Student: The target is an RNase H family protein from Enterocloster lavalensis, possibly just one domain: MNRLTSQVNISITATPSKYCAVLAVEKGGTVHKKVVAEDRKASINSNTLQAAIAALKALNRPCMLDIYVNNDYMTGPIRNGWLTEWQRNGWRNARGREVKNRGQWQELAALMAPHSIRLTCTRDV

The starting design is a 63-residue minibinder: MSLEEMIEKKMKIFEALEPFEPYQKEDFEKAIKEIREKAKKGPVSEDDIEDIMMDVFVKVHSR

In silico complex, binder last:
């Protein structure tokens, strides 16, 4: 008999005017969904980060997260180790300047810490 | 890229992010009709199409 785990799928999309995240969990063969969305005038990259922040704030316990995003902005920081390096080096990029969107990245890093994260970038076809 | 090609491209992206059920197709078809009507009145960008489709995406996944 399988026991339920805290596995959550998070699907993220953003435009320069708004963002959306869909959190989905399957329990007993039924999919339960929660949508977080907000009008926000900002770059697509900043809105993508804000969607991730809002989604993780909606969780009330550590989870195994499969995160799907429709652009590649988050790939380097999360999968290629940049986020860990920024936390170590005081949030500086390779040129020694402050990382763009530093405040959002700092908040996201803190929110991600209790969770297991797998990030997938869906591509335009 | 034609309007119809942009619509098809964006539909594929949204379905890949979170699949929708066949009965939810009506909501997207209504949005597509809205996009076509808007295009008769002036230029419609990919960002405009995505904004309209995101509103439907939020709606269908909130129910």
């Amino acid at each position: 008999m399988n026991r339920l785990t805290s596995q959550v799928n998070i699907s993220i999309t953003a435009t320069p005017s708004k963002y959306c995240a869909v959190l989905a969990v399957e329990k007993g063969g039924t999919v339960h969904k929660k949508v977080v969305a907000e009008d926000r005038k900002a770059s697509i990259n900043s809105n993508t980060l804000q969607a991730a922040i809002a989604a993780l704030k909606a969780l009330n316990r550590p989870c195994m997260l499969d995160i799907y995003v429709n652009n590649d902005y988050m790939t380097g920081p999360i999968r290629n180790g940049w986020l860990t390096e920024w936390q170590r080096n005081g949030w500086r990029n390779a040129r020694g300047r402050e990382v763009k969107n530093r405040g959002q990245w700092q908040e996201l890093a803190a929110l991600m810490a209790p969770h297991s994260i797998r990030l997938t970038c869906t591509r335009d076809v | 890229m034609s309007l119809e090609e942009m619509i098809e491209k964006k539909m594929k992206i949204f379905e890949a992010l979170e699949p929708f059920e066949p009965y939810q197709k009506e909501d997207f078809e209504k949005a597509i009709k809205e996009i076509r009507e808007k295009a008769k009145k002036g230029p419609v960008s990919e960002d405009d199409i995505e904004d309209i489709m995101m509103d439907v995406f939020v709606k269908v996944h909130s129910r």

How does it sit?

Tutor: Every structure and binding effect here is a computed prediction rather than a measurement. The binder lies against the target's strands. In helix 1, binder Leu17 makes a backbone hydrogen bond to target Ser11, and in the following loop Glu18 forms a salt bridge with target Lys33. From helix 3, Met54, Phe57 and Val58 gather around target Cys20, Asp51 hydrogen-bonds to target Thr15 and Ser17, and Asp55 pairs with target Lys18.

Student: What happens in the first trial, I13E+D47H+H61N?

Tutor: It far outperforms the start in silico and becomes the incumbent, the best design so far. Binder His47 reaches target Pro16 and Ile44, where aspartate had no steady contact. Asn61 keeps histidine's contacts with target Val22 and Lys33. Glu13 grazes target Arg123, whose charge may suit it better than isoleucine. No substitution can be credited alone.

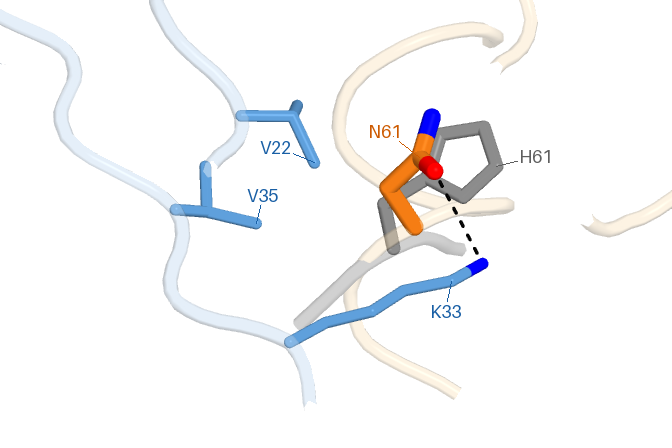
H61N beside target Val22, Lys33 and Val35, with the old side chain gray, the new one orange and target residues blue. Only one of the repeated predictions is pictured each time, with dashes for its possible hydrogen bonds; the description keeps to bonds found in a majority of the models.

Student: What about E46K, in helix 3?

Tutor: It ranks better and is carried forward. Neither side chain touches the target steadily. Elsewhere, binder Val58 gains packing on target Ala37 while Phe14 and Phe20 lose contacts, which does not clearly explain the gain.

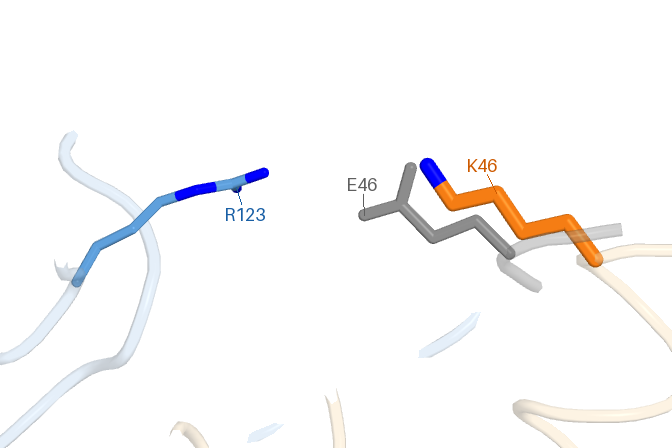
E46K, shown with target Arg123.

Student: And F14W, in helix 1?

Tutor: It is predicted to weaken binding greatly, so Phe14 stays. Phenylalanine brushes target Thr13, and tryptophan adds only a light touch on Asn70. Meanwhile binder Glu18 loses its bonds to target Ser11 and Lys33, though Glu21 takes over the salt bridge. The larger ring may shift the binder.

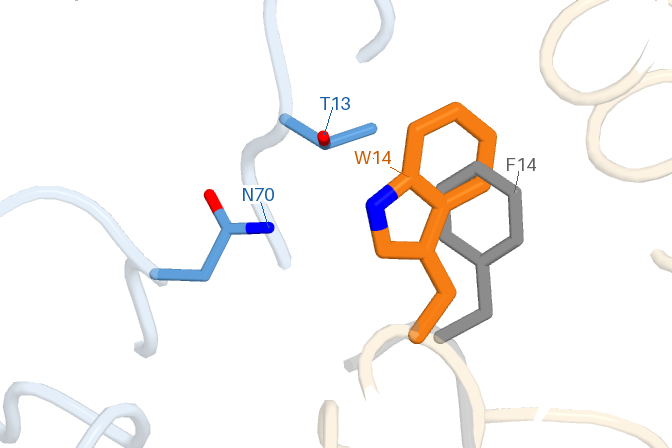
F14W near target Thr13 and Asn70.

Student: How does L17I+D51P+F57L fare?

Tutor: It ranks far worse, with no reliable bound arrangement, and is dropped. In the incumbent, binder Leu17 nestles against target Ser11, Thr13, Tyr68, Val69 and Asn70, and Phe57 covers Thr13, Cys20 and Val22. Both change shape, while proline removes Asp51's hydrogen-bonding group and may distort helix 3. Any of these could be responsible.

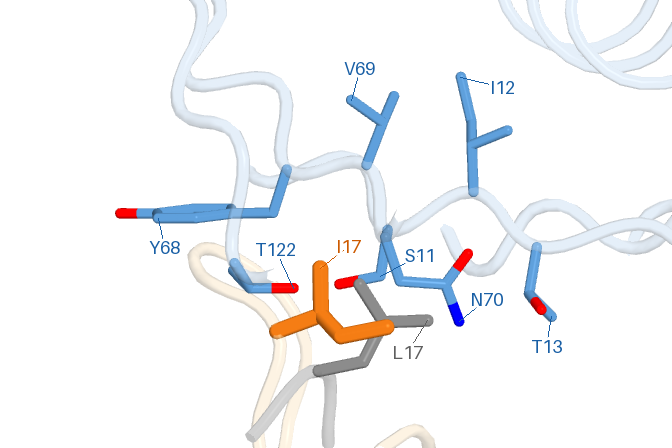
L17I laid onto the earlier design's pose, amid target Ser11, Thr13, Tyr68 and Asn70.

Student: What does K9G+E18W+E50W do?

Tutor: It underperforms in silico and is set aside. Gly9 removes a positive charge near target Arg123. Trp50 expands a faint contact with target Thr15 into packing and a hydrogen bond to Thr13. Trp18 lies on target Val22, Ala24 and Lys33, but gives up glutamate's hydrogen bond and salt bridge. Those losses, or glycine loosening the helix, may outweigh the added packing.

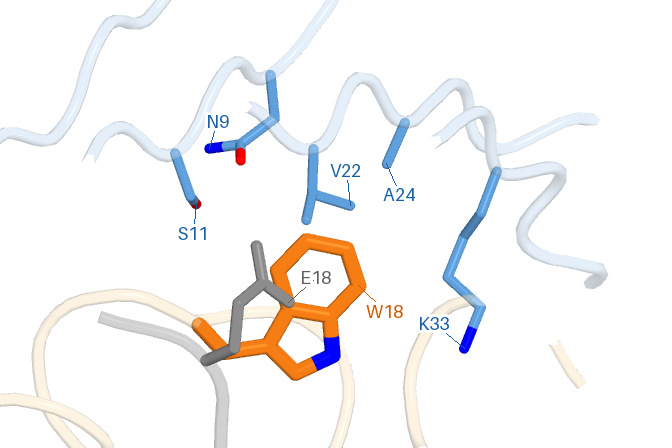
E18W with target Ser11, Val22, Ala24 and Lys33.

Student: And L17F alone?

Tutor: It is far inferior by the score, and the model cannot place it with confidence. Leu17 stays. Since nothing else changes, I infer that the niche by target Tyr68, Val69 and Asn70 fits leucine's shape and cannot readily take a rigid ring.

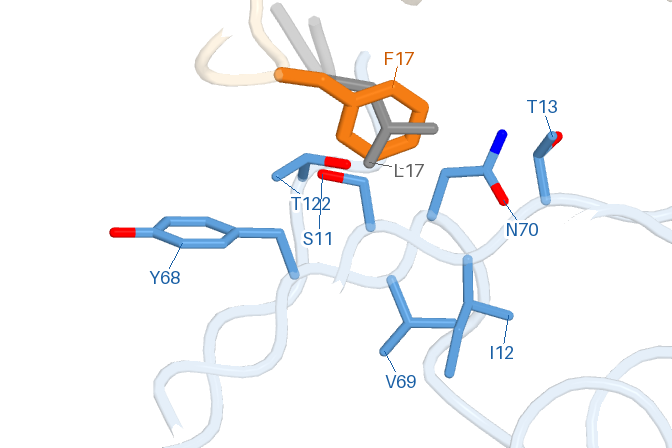
L17F among target Ser11, Thr13, Tyr68, Val69 and Asn70.

Student: What comes of E15K+M54Y?

Tutor: The pair is predicted to strengthen binding and becomes the incumbent. Binder position 15 has no steady contact either way. Tyr54 keeps methionine's packing on target Thr13, Ala14, Thr15 and Lys18, extends it to Tyr19 and Cys20, and hydrogen-bonds to the backbone of those last two. A ring with a polar tip plausibly suits this patch, though Lys15 may contribute too.

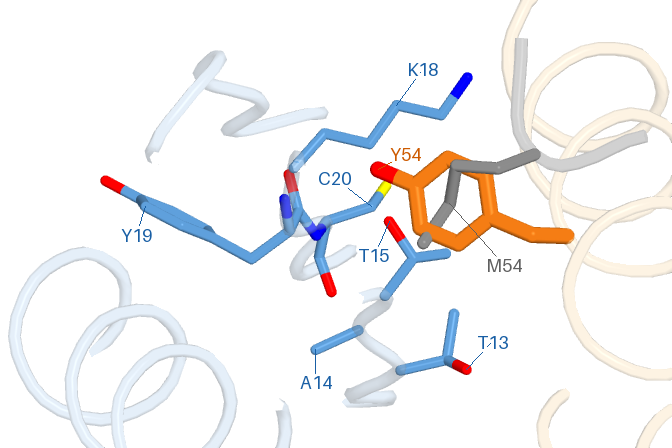
M54Y against target Thr13, Lys18, Tyr19 and Cys20.

Student: How about E13D+F20V+F57L?

Tutor: By the model it is far less likely to bind, and no dependable pose emerges, so the incumbent holds. All three side chains shrink. Binder Glu13 had been resting on target Thr122 and Arg123, Phe20 on Asn9, Ala24 and Val31, and Phe57 on Ser11, Thr13, Cys20 and Val22. Shortening them together may remove too much support.

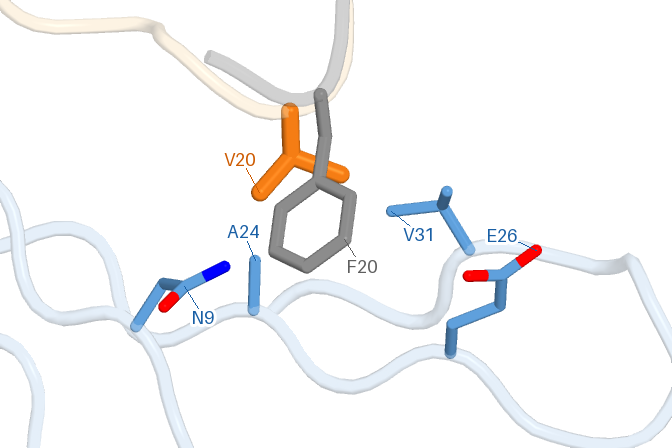
F20V near target Asn9, Ala24, Glu26 and Val31.

Student: What is the result of E8K+F14I?

Tutor: It ranks worse and is not kept. Binder position 8 stays clear of the target. Phe14 by now packs on target Thr13, whereas isoleucine only skims Asn70. Together with the tryptophan result, this suggests phenylalanine is a good size here, although E8K clouds the comparison.

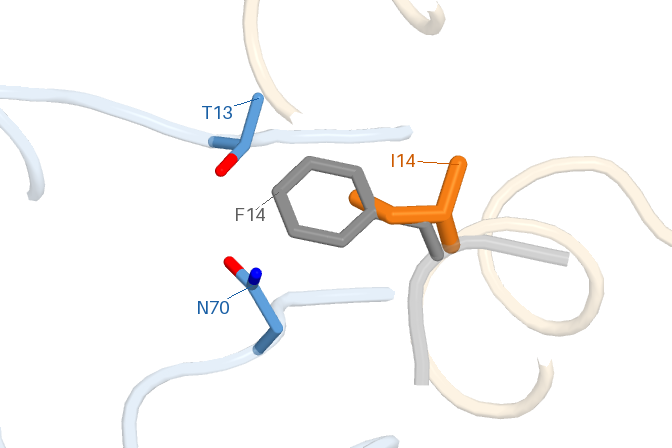
F14I beside target Thr13 and Asn70.

Student: And E13I+A16G?

Tutor: It underperforms by a wide margin in silico, leaving the incumbent in place. Ile13 packs on target Asn70 and Arg123, but the backbone hydrogen bond to Thr122 is gone. Gly16 lacks the methyl group with which alanine leans on target Thr122 and Val125. Glycine also favors helices less, so both substitutions could loosen helix 1.

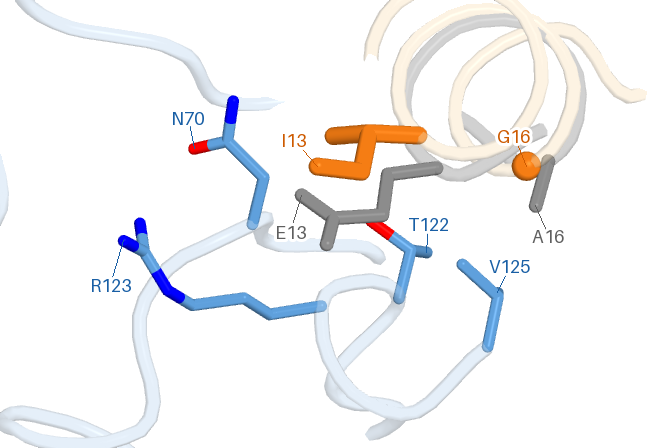
E13I and A16G with target Asn70, Thr122, Arg123 and Val125.

Student: Where does E18S+H47D+E50H land?

Tutor: It is superior by the score and takes over as incumbent. Binder His50 trades glutamate's salt bridge with target Arg123 for a hydrogen bond to the backbone of Ala14, and Glu13 gains one to target Asn70. These may offset Ser18 giving up the salt bridge to target Lys33. Position 47 returns to aspartate, losing only a faint touch on target Ile44.

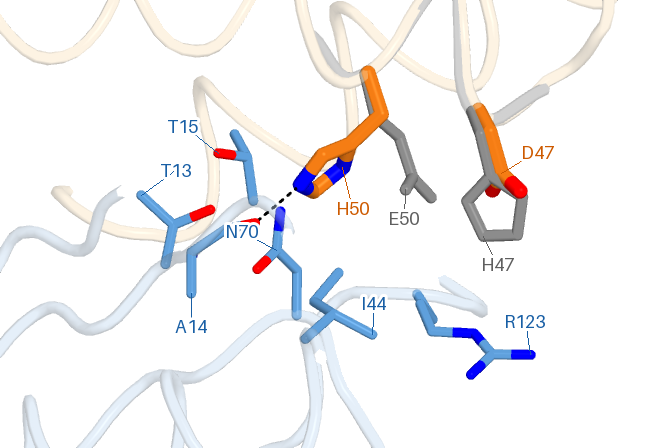
E50H and H47D near target Ala14, Ile44, Asn70 and Arg123.

Student: What does E13Y+F20A+Y54M give?

Tutor: It is predicted to weaken binding and is discarded. Met54 retains most of tyrosine's packing but cannot hydrogen-bond to the backbone of target Tyr19 and Cys20. Ala20 scarcely reaches the target surface that phenylalanine covered. Tyr13 bonds to target Thr13 instead of Asn70 and leaves Thr122 and Arg123. The result fits a preference for Tyr54 without isolating it.

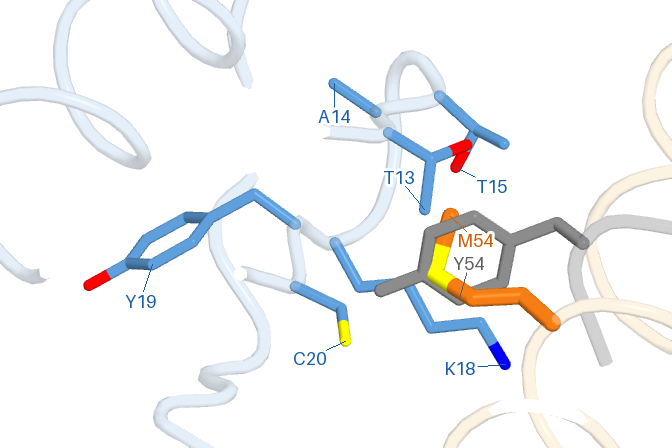
Y54M facing target Thr13, Lys18, Tyr19 and Cys20.

Student: How does F20I+F57V compare?

Tutor: It ranks about the same, so the incumbent remains. Binder Ile20 keeps target Asn9 and Val31 but loses Ala24 and Lys33, and Val57 keeps only target Thr13. Binder Glu21 gains packing on target Val31, and Asn61 a hydrogen bond to Lys33, which may compensate. Neither ring appears indispensable.

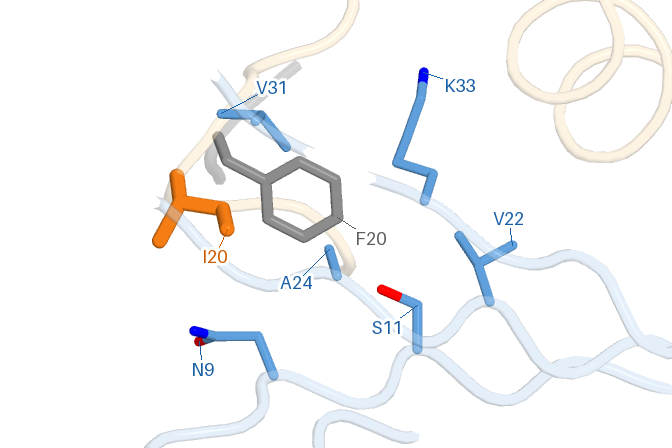
F20I with target Asn9, Ala24, Val31 and Lys33.

Student: And E13V+H50Y+F57V?

Tutor: It ranks far worse, yields no trustworthy complex and is rejected. Val57 was tolerated alongside Ile20, so suspicion falls more on the other substitutions. Valine cannot offer Glu13's polar side chain to target Asn70, and tyrosine may be too long to reproduce His50's bond to the backbone of target Ala14.

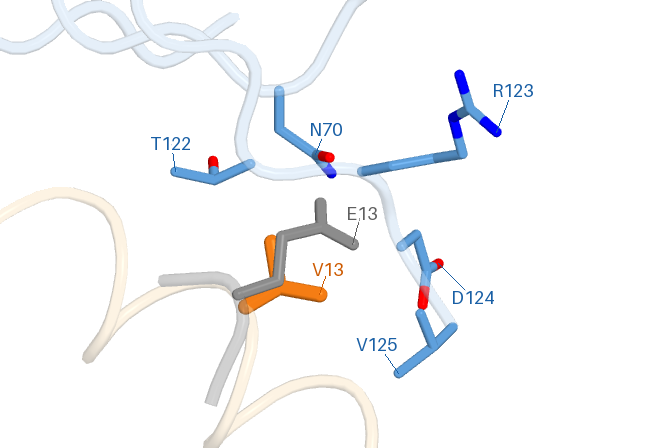
E13V near target Asn70, Thr122 and Arg123.

Student: What about L17Y+S18Q+N61Q?

Tutor: The model finds it much less likely to bind and settles on no firm placement, so nothing is kept. Gln18 lengthens a residue that hardly meets target Ser11, and Gln61 one that rests on target Val22. Tyr17 puts a ring into leucine's niche by target Tyr68. That is the likeliest cause, since phenylalanine there was enough to lose the pose.

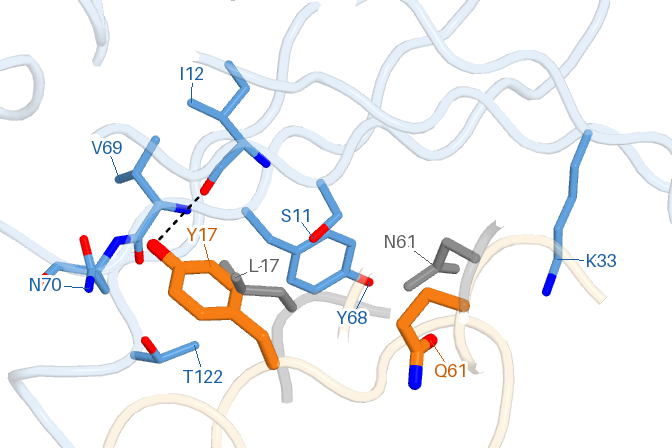
L17Y and N61Q with target Ser11, Lys33, Tyr68 and Asn70.

Student: And H50M?

Tutor: It is inferior by the score, so His50 stays. Methionine packs on target Thr15 but loses the hydrogen bond to the backbone of Ala14, and binder Asp51 loses its own packing on target Thr15. Histidine's polar ring seems to suit this backbone better than a nonpolar chain.

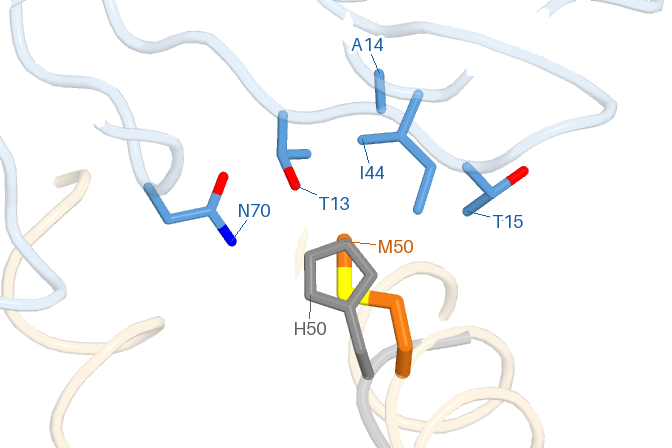
H50M beside target Thr13, Ala14 and Thr15.

Student: Which design is best overall?

Tutor: The incumbent from the eleventh trial, which ranks far better than the start and has a confidently predicted interface. It carries I13E+E15K+E18S+E46K+E50H+M54Y+H61N: MSLEEMIEKKMKEFKALSPFEPYQKEDFEKAIKEIREKAKKGPVSKDDIHDIMYDVFVKVNSR

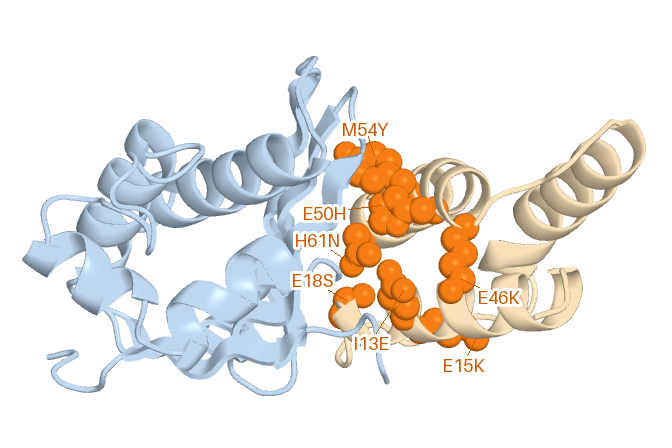
The whole final complex, target pale blue and binder pale orange, with side chains that differ from the start as orange spheres.

Student: So what does this target want from a binder?

Tutor: In helix 1, the predictions favor leucine at 17, fitted against target Tyr68, Val69 and Asn70, with its backbone bonded to Ser11. Around it they favor Phe14 on target Thr13 and, on evidence from combined substitutions, Glu13 by target Asn70 and Arg123 and Ala16 against Thr122 and Val125.

In helix 3, they favor side chains that hydrogen-bond to the target's backbone: His50 to Ala14, and Tyr54 to Tyr19 and Cys20. Binder Asp55 keeps its salt bridge to target Lys18, though it is never varied. Lys46 is preferred to glutamate for unclear reasons. Binder positions 20 and 57 supply hydrophobic packing with some latitude, accepting isoleucine and valine together.

The predictions argue most clearly against a ring at 17, tryptophan at 14 and methionine at 50. Glycine or proline in the contacting helices, and leucine at 57, also look risky, but appear only in combinations.